Researcher: The target is a DUF1638 domain-containing protein from a Gammaproteobacteria bacterium.

Target sequence: MTSKVLIIACGALSLELNQIKKLNSWDHVTIKCLNAELHNTPKLIPEKIKEKYIALKDDFQKVFVAYADCGTGGMLDSFLKEYNLERLDGAHCF

Starting minibinder: QDPEIMKILVDMLIYMARMMKEEGGSKRYFRRALVLYRHLVNRYGINKLILNIDPDELTNESLIEILEALEKNRDEIFAAIDAQ

In silico complex, binder last:
Amino acid sequence: MTSKVLIIACGALSLELNQIKKLNSWDHVTIKCLNAELHNTPKLIPEKIKEKYIALKDDFQKVFVAYADCGTGGMLDSFLKEYNLERLDGAHCF
Amino acid sequence: QDPEIMKILVDMLIYMARMMKEEGGSKRYFRRALVLYRHLVNRYGINKLILNIDPDELTNESLIEILEALEKNRDEIFAAIDAQ
Repeated sequence: MTSKVLIIACGALSLELNQIKKLNSWDHVTIKCLNAELHNTPKLIPEKIKEKYIALKDDFQKVFVAYADCGTGGMLDSFLKEYNLERLDGAHCF
Repeated sequence: QDPEIMKILVDMLIYMARMMKEEGGSKRYFRRALVLYRHLVNRYGINKLILNIDPDELTNESLIEILEALEKNRDEIFAAIDAQ
């Protein structure tokens, strides 16, 4: 049985990520994109990712956060550590 | 070390490599591909699965070469991921 995977990502990549999902027939992968305007208010990014994660986590075996630090000053890492989640390495968003 | 996440990220990187070959694609995708490649190297050691391709500096040309090798050897890389 293939594990169900949730990817929480920036909305600026919505078209690309959904195209990749379609091309690879990733029926077990759900991509949820957050509003791209959040990069203008990076302190909100961890809260919005948390909201999406809490709402959906029970439906998935695995969750990945397709964000780098993105200007959150380590606040994203504090949230991820609390929930044992992974993100992309580095300081810069896609 | 989640094999399913690794495979997804490898396929994202292959897609970005294909897009980098299109007009304007290097400007749009180089940084994104670099972030993904570094993550795969740092967290999963993907460079150890790609023979003879680990340049000291990452340029557009060297990254493209690495990504082409990744695409060419995708099935072997996926098998190696599953064997971990």

Modeller: All structures and binding effects here are model predictions, so experiments might show something different.

Researcher: What do Leu9Ser and Leu36Val do to the starting binder?

Modeller: Predicted affinity decreases. Binder Leu9 in helix 1 rests against target Phe64, and binder Leu36 in helix 2 against target Phe94. The smaller replacements lose both contacts and the pose shifts, suggesting that at least one ring needs a sizeable hydrophobic partner.

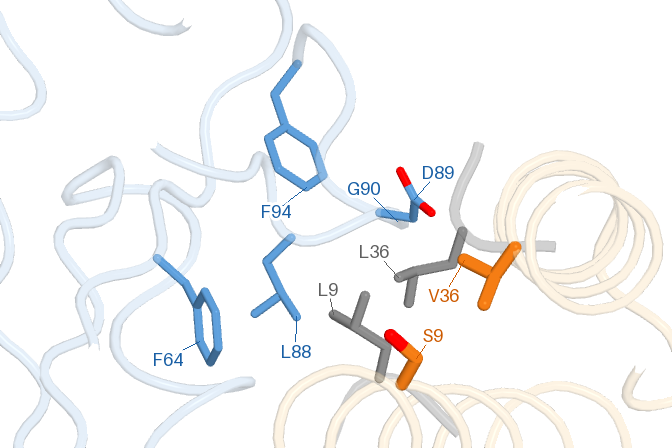
Leu9Ser and Leu36Val, with old side chains gray, new ones orange, and target residues, including Phe64 and Phe94, blue. Only one of the repeated predictions is pictured each time, with dashes for its possible hydrogen bonds; the text follows the consensus of the predictions, so the two can differ.

Researcher: How about Asp2Arg, Tyr29Asn and His39Tyr?

Modeller: Predicted affinity decreases sharply. The original residues form a salt bridge with target Lys62 and hydrogen bonds to target Glu16 and the Asp89 backbone, respectively. The variant cannot be placed reliably, so repulsion between the new arginine and that lysine is only a possibility.

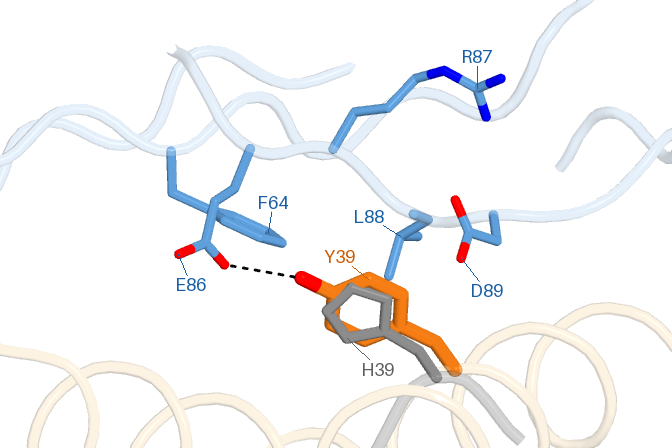
His39Tyr beside target Phe64, Glu86, Leu88 and Asp89.

Researcher: And Met12Tyr with Tyr15Leu, in helix 1?

Modeller: There is a large decrease in predicted affinity. Binder Met12 and Tyr15 cover a target helix around Leu17, Ile20 and Leu23. The new pose is uncertain, but enlarging one side chain while shrinking the other may spoil that fit.

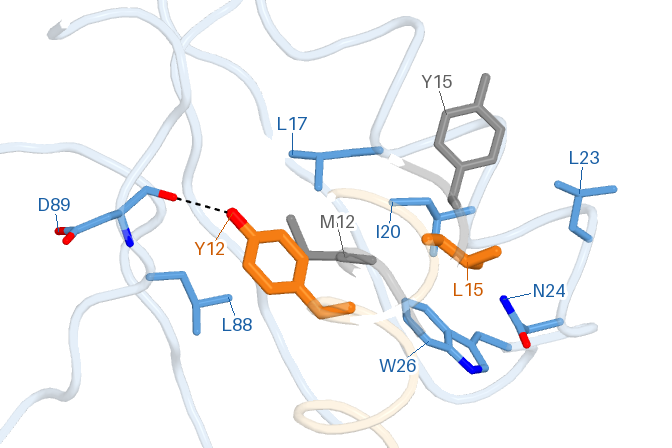
Met12Tyr and Tyr15Leu with target Leu17, Ile20 and Leu23.

Researcher: What comes of Asp2Glu, Tyr29Phe and Arg32Glu?

Modeller: Predicted affinity falls steeply, and no dependable pose emerges. Binder Tyr29 and Arg32 both engage target Glu16. Removing the tyrosine hydroxyl and reversing the arginine's charge plausibly leaves that acid facing repulsion where it has partners in the starting design.

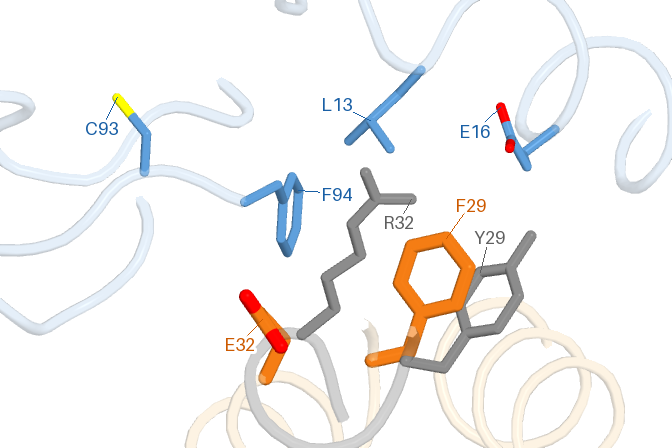
Tyr29Phe and Arg32Glu overlaid on the earlier pose, near target Glu16 and Phe94.

Researcher: What about Asp11His alone?

Modeller: Predicted affinity is essentially unchanged. The aspartate touches target Asn24 and Trp26, while histidine keeps only the tryptophan contact, which appears tolerable. The starting design remains the current lead.

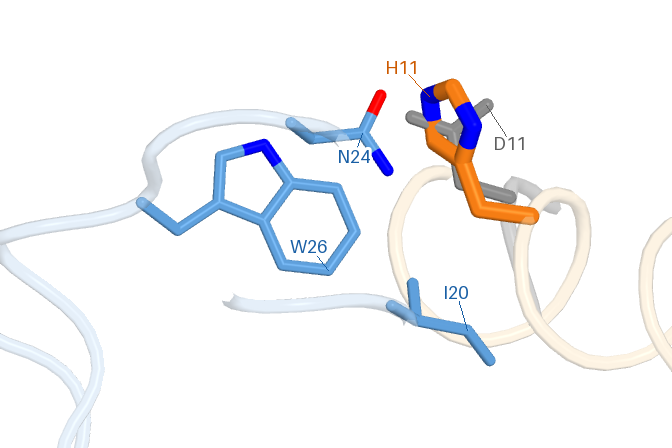
Asp11His near target Ile20, Asn24 and Trp26.

Researcher: And Asp2Met with Arg38Lys?

Modeller: Predicted affinity decreases greatly. Binder Arg38 in helix 2 has no stable target partner, whereas methionine cannot keep the salt bridge from binder Asp2 to target Lys62. That loss is a reasonable suspect, though the mutations come together and the new pose is unreliable.

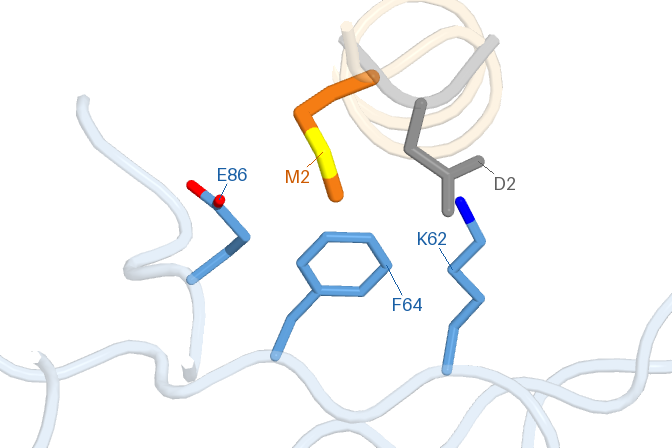
Asp2Met beside target Lys62, Phe64 and Glu86.

Researcher: What does Arg74Tyr do in helix 3?

Modeller: It brings a large drop in predicted affinity. The arginine only grazes target Asn24, and the variant has no trustworthy pose, so the contacts do not explain this.

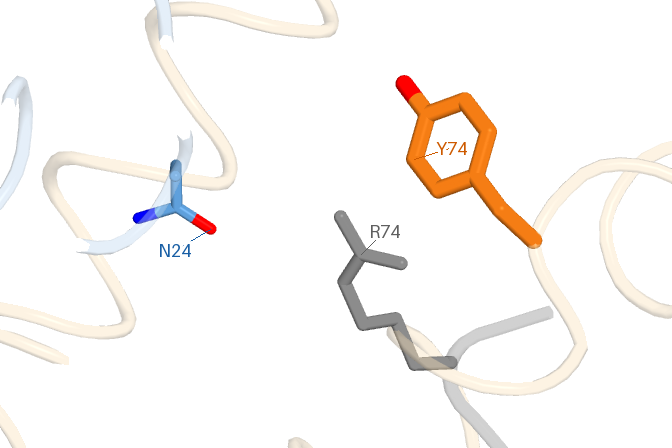
Arg74Tyr overlaid on the earlier pose, with target Asn24.

Researcher: And Met6Gln in helix 1?

Modeller: Predicted affinity increases greatly, making this the current lead. Neither side chain holds a steady target contact, but binder His39 gains a hydrogen bond to target Glu86, and both it and binder Arg43 now lie against that glutamate. The benefit may be indirect, through how helix 2 sits.

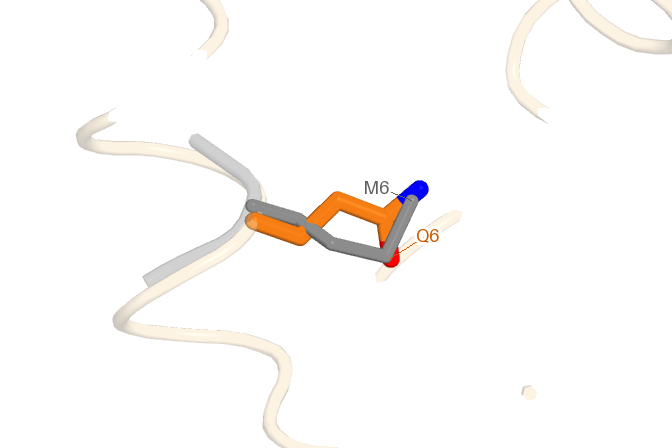
Met6Gln, with no target residue close enough to draw.

Researcher: On that background, what about Leu9Met and Arg74His?

Modeller: Predicted affinity decreases. Methionine keeps target Phe64 and adds Leu88, while histidine loses the faint touch on target Asn24. Binder His39 also loses its hold on target Glu86, which may outweigh the added hydrophobic contact.

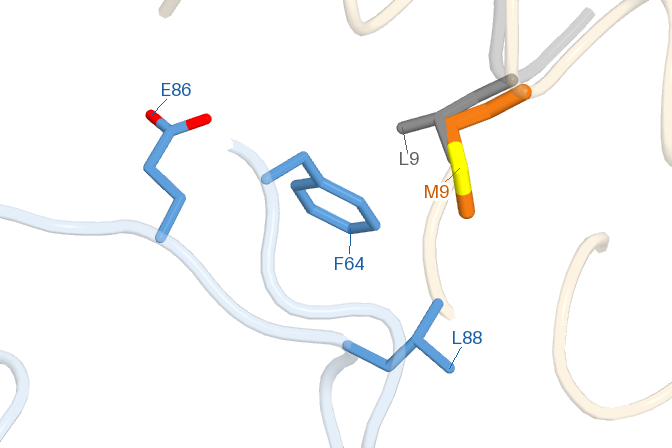
Leu9Met with target Phe64, Glu86 and Leu88.

Researcher: How do Leu13Phe and Glu65Lys fare?

Modeller: Predicted affinity increases, and both join the current lead. These positions, in helices 1 and 3, have no lasting target contact before or after, and binder Met12 loses contact with target Phe94. The interface offers no clear explanation.

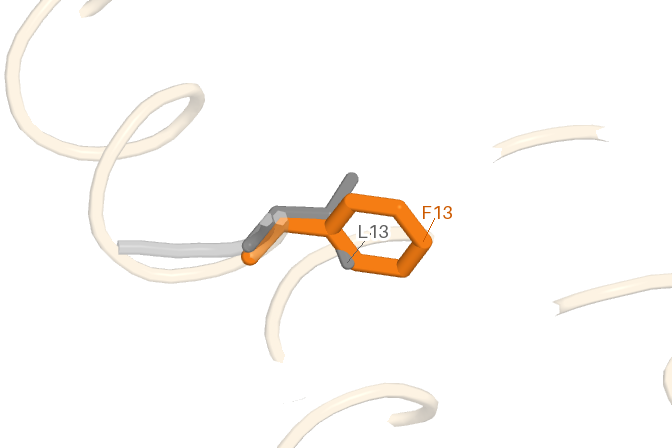
Leu13Phe, with no target residue in drawing range.

Researcher: What about Ile8Ser with Tyr15Trp?

Modeller: A steep decrease in predicted affinity follows. Binder Ile8 nestles among target Val5, Trp26 and Val29, a hydrophobic patch poorly suited to serine. Tryptophan might also crowd the target helix that binder Tyr15 covers, but without a reliable pose both ideas are conjecture.

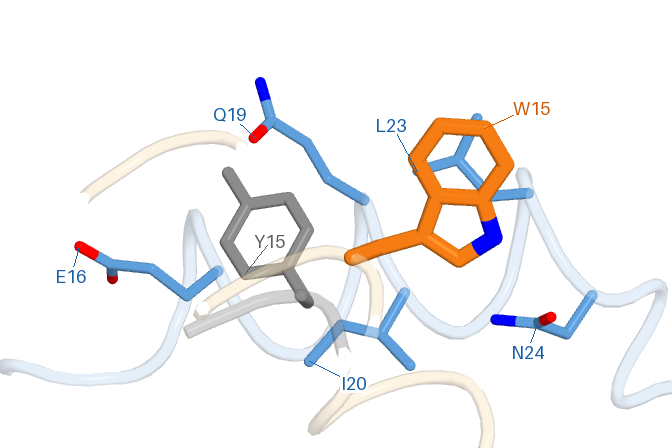
Tyr15Trp overlaid on the earlier pose, with target Glu16, Gln19, Ile20 and Leu23.

Researcher: And Glu76Lys in helix 3?

Modeller: Predicted affinity goes down. Neither residue steadily touches the target, so contacts cannot account for the cost of this charge reversal.

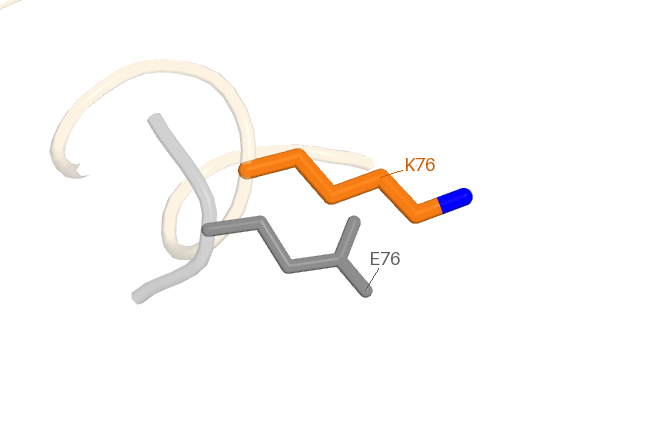
Glu76Lys, with no target residue near enough to show.

Researcher: What happens with Met19Arg, Arg28Lys and Ile46Leu?

Modeller: Predicted affinity stays about level, so the current lead stands. None of the three original residues has a steady target partner in it, and the new lysine merely brushes target Glu16.

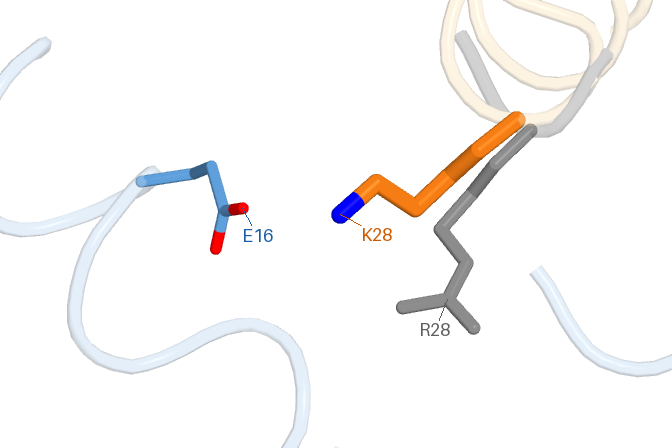
Arg28Lys near target Glu16.

Researcher: And Glu57Lys, in a loop?

Modeller: Predicted affinity decreases. The position stays off the interface, but contacts shift elsewhere: for example, binder Asp11 loses a hydrogen bond to target Trp26, while binder Met12 regains target Phe94. These mixed changes give no clear cause.

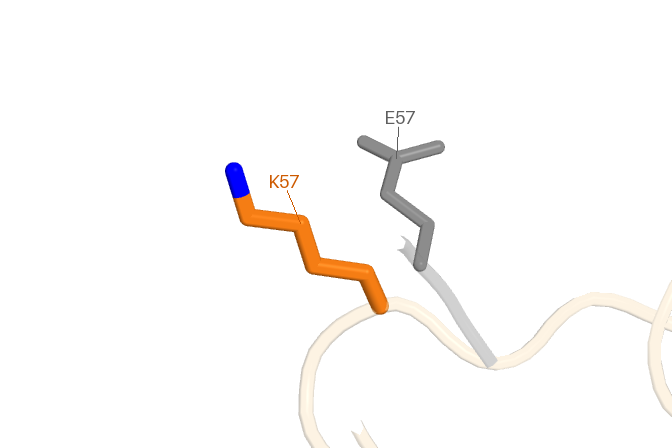
Glu57Lys, with no target residue close enough to draw.

Researcher: What about Met20Trp, Phe30Arg and Leu67Tyr, one in each helix?

Modeller: Together they increase predicted affinity, and all enter the current lead. None contacts the target steadily, before or after. Binder Met12 regains target Phe94, while binder Arg32 loses target Leu13 and binder Arg43 its salt bridge to target Asp89. A subtle adjustment of the helical bundle is possible, but no single mutation can be credited.

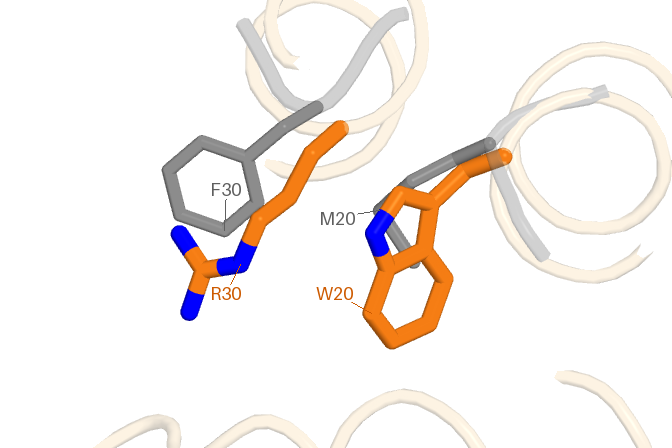
Met20Trp and Phe30Arg, with no target residue in drawing range.

Researcher: How about Glu4Gln, Ile5Val and Met12Phe in helix 1?

Modeller: Predicted affinity decreases. Glutamine gains a hydrogen bond to target His28, valine retains target Phe64, and phenylalanine keeps the methionine's partners. However, binder Asp2 loses its salt bridge to target Lys62, and binder Arg43 switches from target Glu86 to Asp89, which may explain the cost.

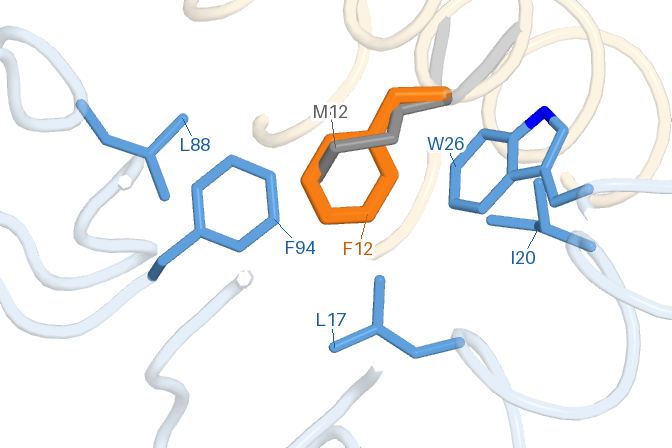
Met12Phe among target Leu17, Ile20 and Phe94.

Researcher: And Asp2Trp, Ile8Val and Asp11His?

Modeller: Predicted affinity drops sharply. Tryptophan touches target Lys62 without a salt bridge, and the shorter valine loses target Val5 and Val29. Histidine trades a hydrogen bond to target Trp26 for one to Asn24, while binder Tyr15 loses target Gln19 and Leu23. Since Asp11His alone is neutral in the starting design, the other mutations seem likelier causes.

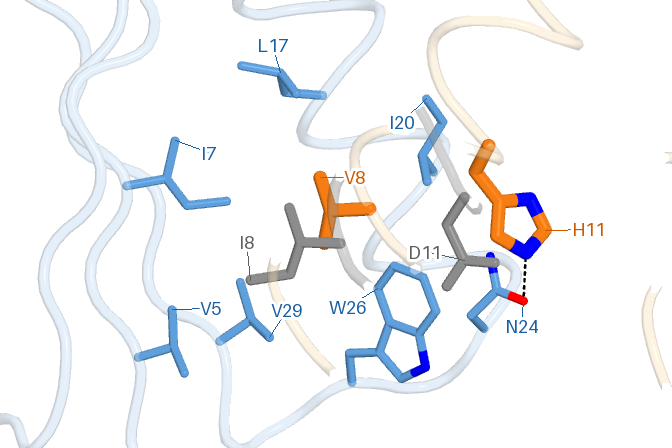
Ile8Val and Asp11His with target Val5, Asn24, Trp26 and Val29.

Researcher: What do Asp2Tyr, Arg32Gln and Arg38His give?

Modeller: A decrease in predicted affinity. Tyrosine still touches target Lys62 and glutamine target Phe94, but the original salt bridges to target Lys62 and Glu16 vanish. Binder position 38 remains marginal. Binder Arg28 picks up the glutamate, apparently without making up the difference.

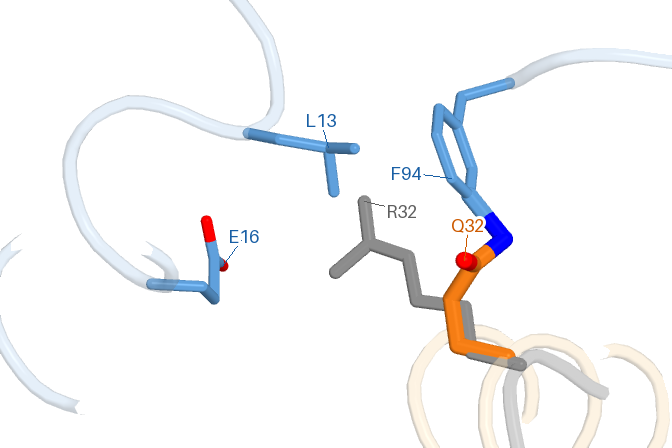
Arg32Gln beside target Leu13, Glu16 and Phe94.

Researcher: And Asp2Ser with His39Phe?

Modeller: Predicted affinity decreases. Serine gives up the salt bridge to target Lys62. Phenylalanine keeps much of the histidine's packing but cannot make its hydrogen bonds to target Glu86 and the Asp89 backbone. Polar pairing probably matters at one or both sites.

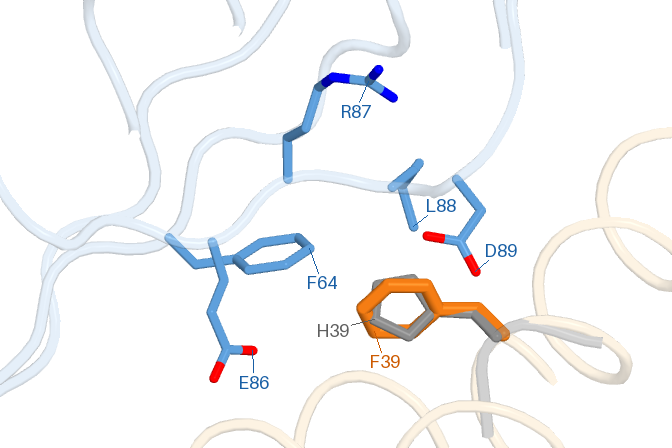
His39Phe with target Phe64, Glu86, Leu88 and Asp89.

Researcher: Which design is best overall?

Modeller: The one carrying Met6Gln, Leu13Phe, Met20Trp, Phe30Arg, Glu65Lys and Leu67Tyr. Its predicted affinity is far above the start's, and its interface is modelled with confidence.

Final sequence: QDPEIQKILVDMFIYMARMWKEEGGSKRYRRRALVLYRHLVNRYGINKLILNIDPDELTNESLIKIYEALEKNRDEIFAAIDAQ

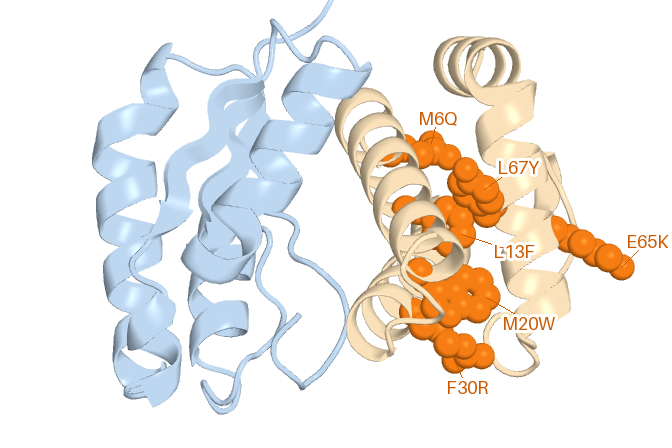
The final complex, with the target pale blue, the binder pale orange and side chains that differ from the start as orange spheres.

Researcher: What does this target want from a binder?

Modeller: The predictions favor a hydrophobic center edged by matched polar groups. In binder helix 1, Ile5 and Leu9 cover target Phe64, Ile8 fills the patch around target Trp26, and flexible Met12 and aromatic Tyr15 meet the target helix around Ile20. In binder helix 2, Val35 and Leu36 cover target Phe94.

Around that center, they favor an acid at binder position 2 for target Lys62, a hydroxyl and a positive charge at binder Tyr29 and Arg32 for target Glu16, and hydrogen bond donors at binder His39, Arg43 and Tyr44 for target Glu86. Every variant replacing binder Asp2 loses predicted affinity, although each carries other mutations too.

They argue against shrinking the central hydrophobic residues or removing those polar partners, with the caveat that this evidence comes from combined mutations. All the predicted gains arise at positions without steady target contact, yet Arg74Tyr, Glu76Lys and Glu57Lys show that peripheral changes can also be costly. The favored approach is to preserve the contact face and vary the supporting positions, judging each change separately.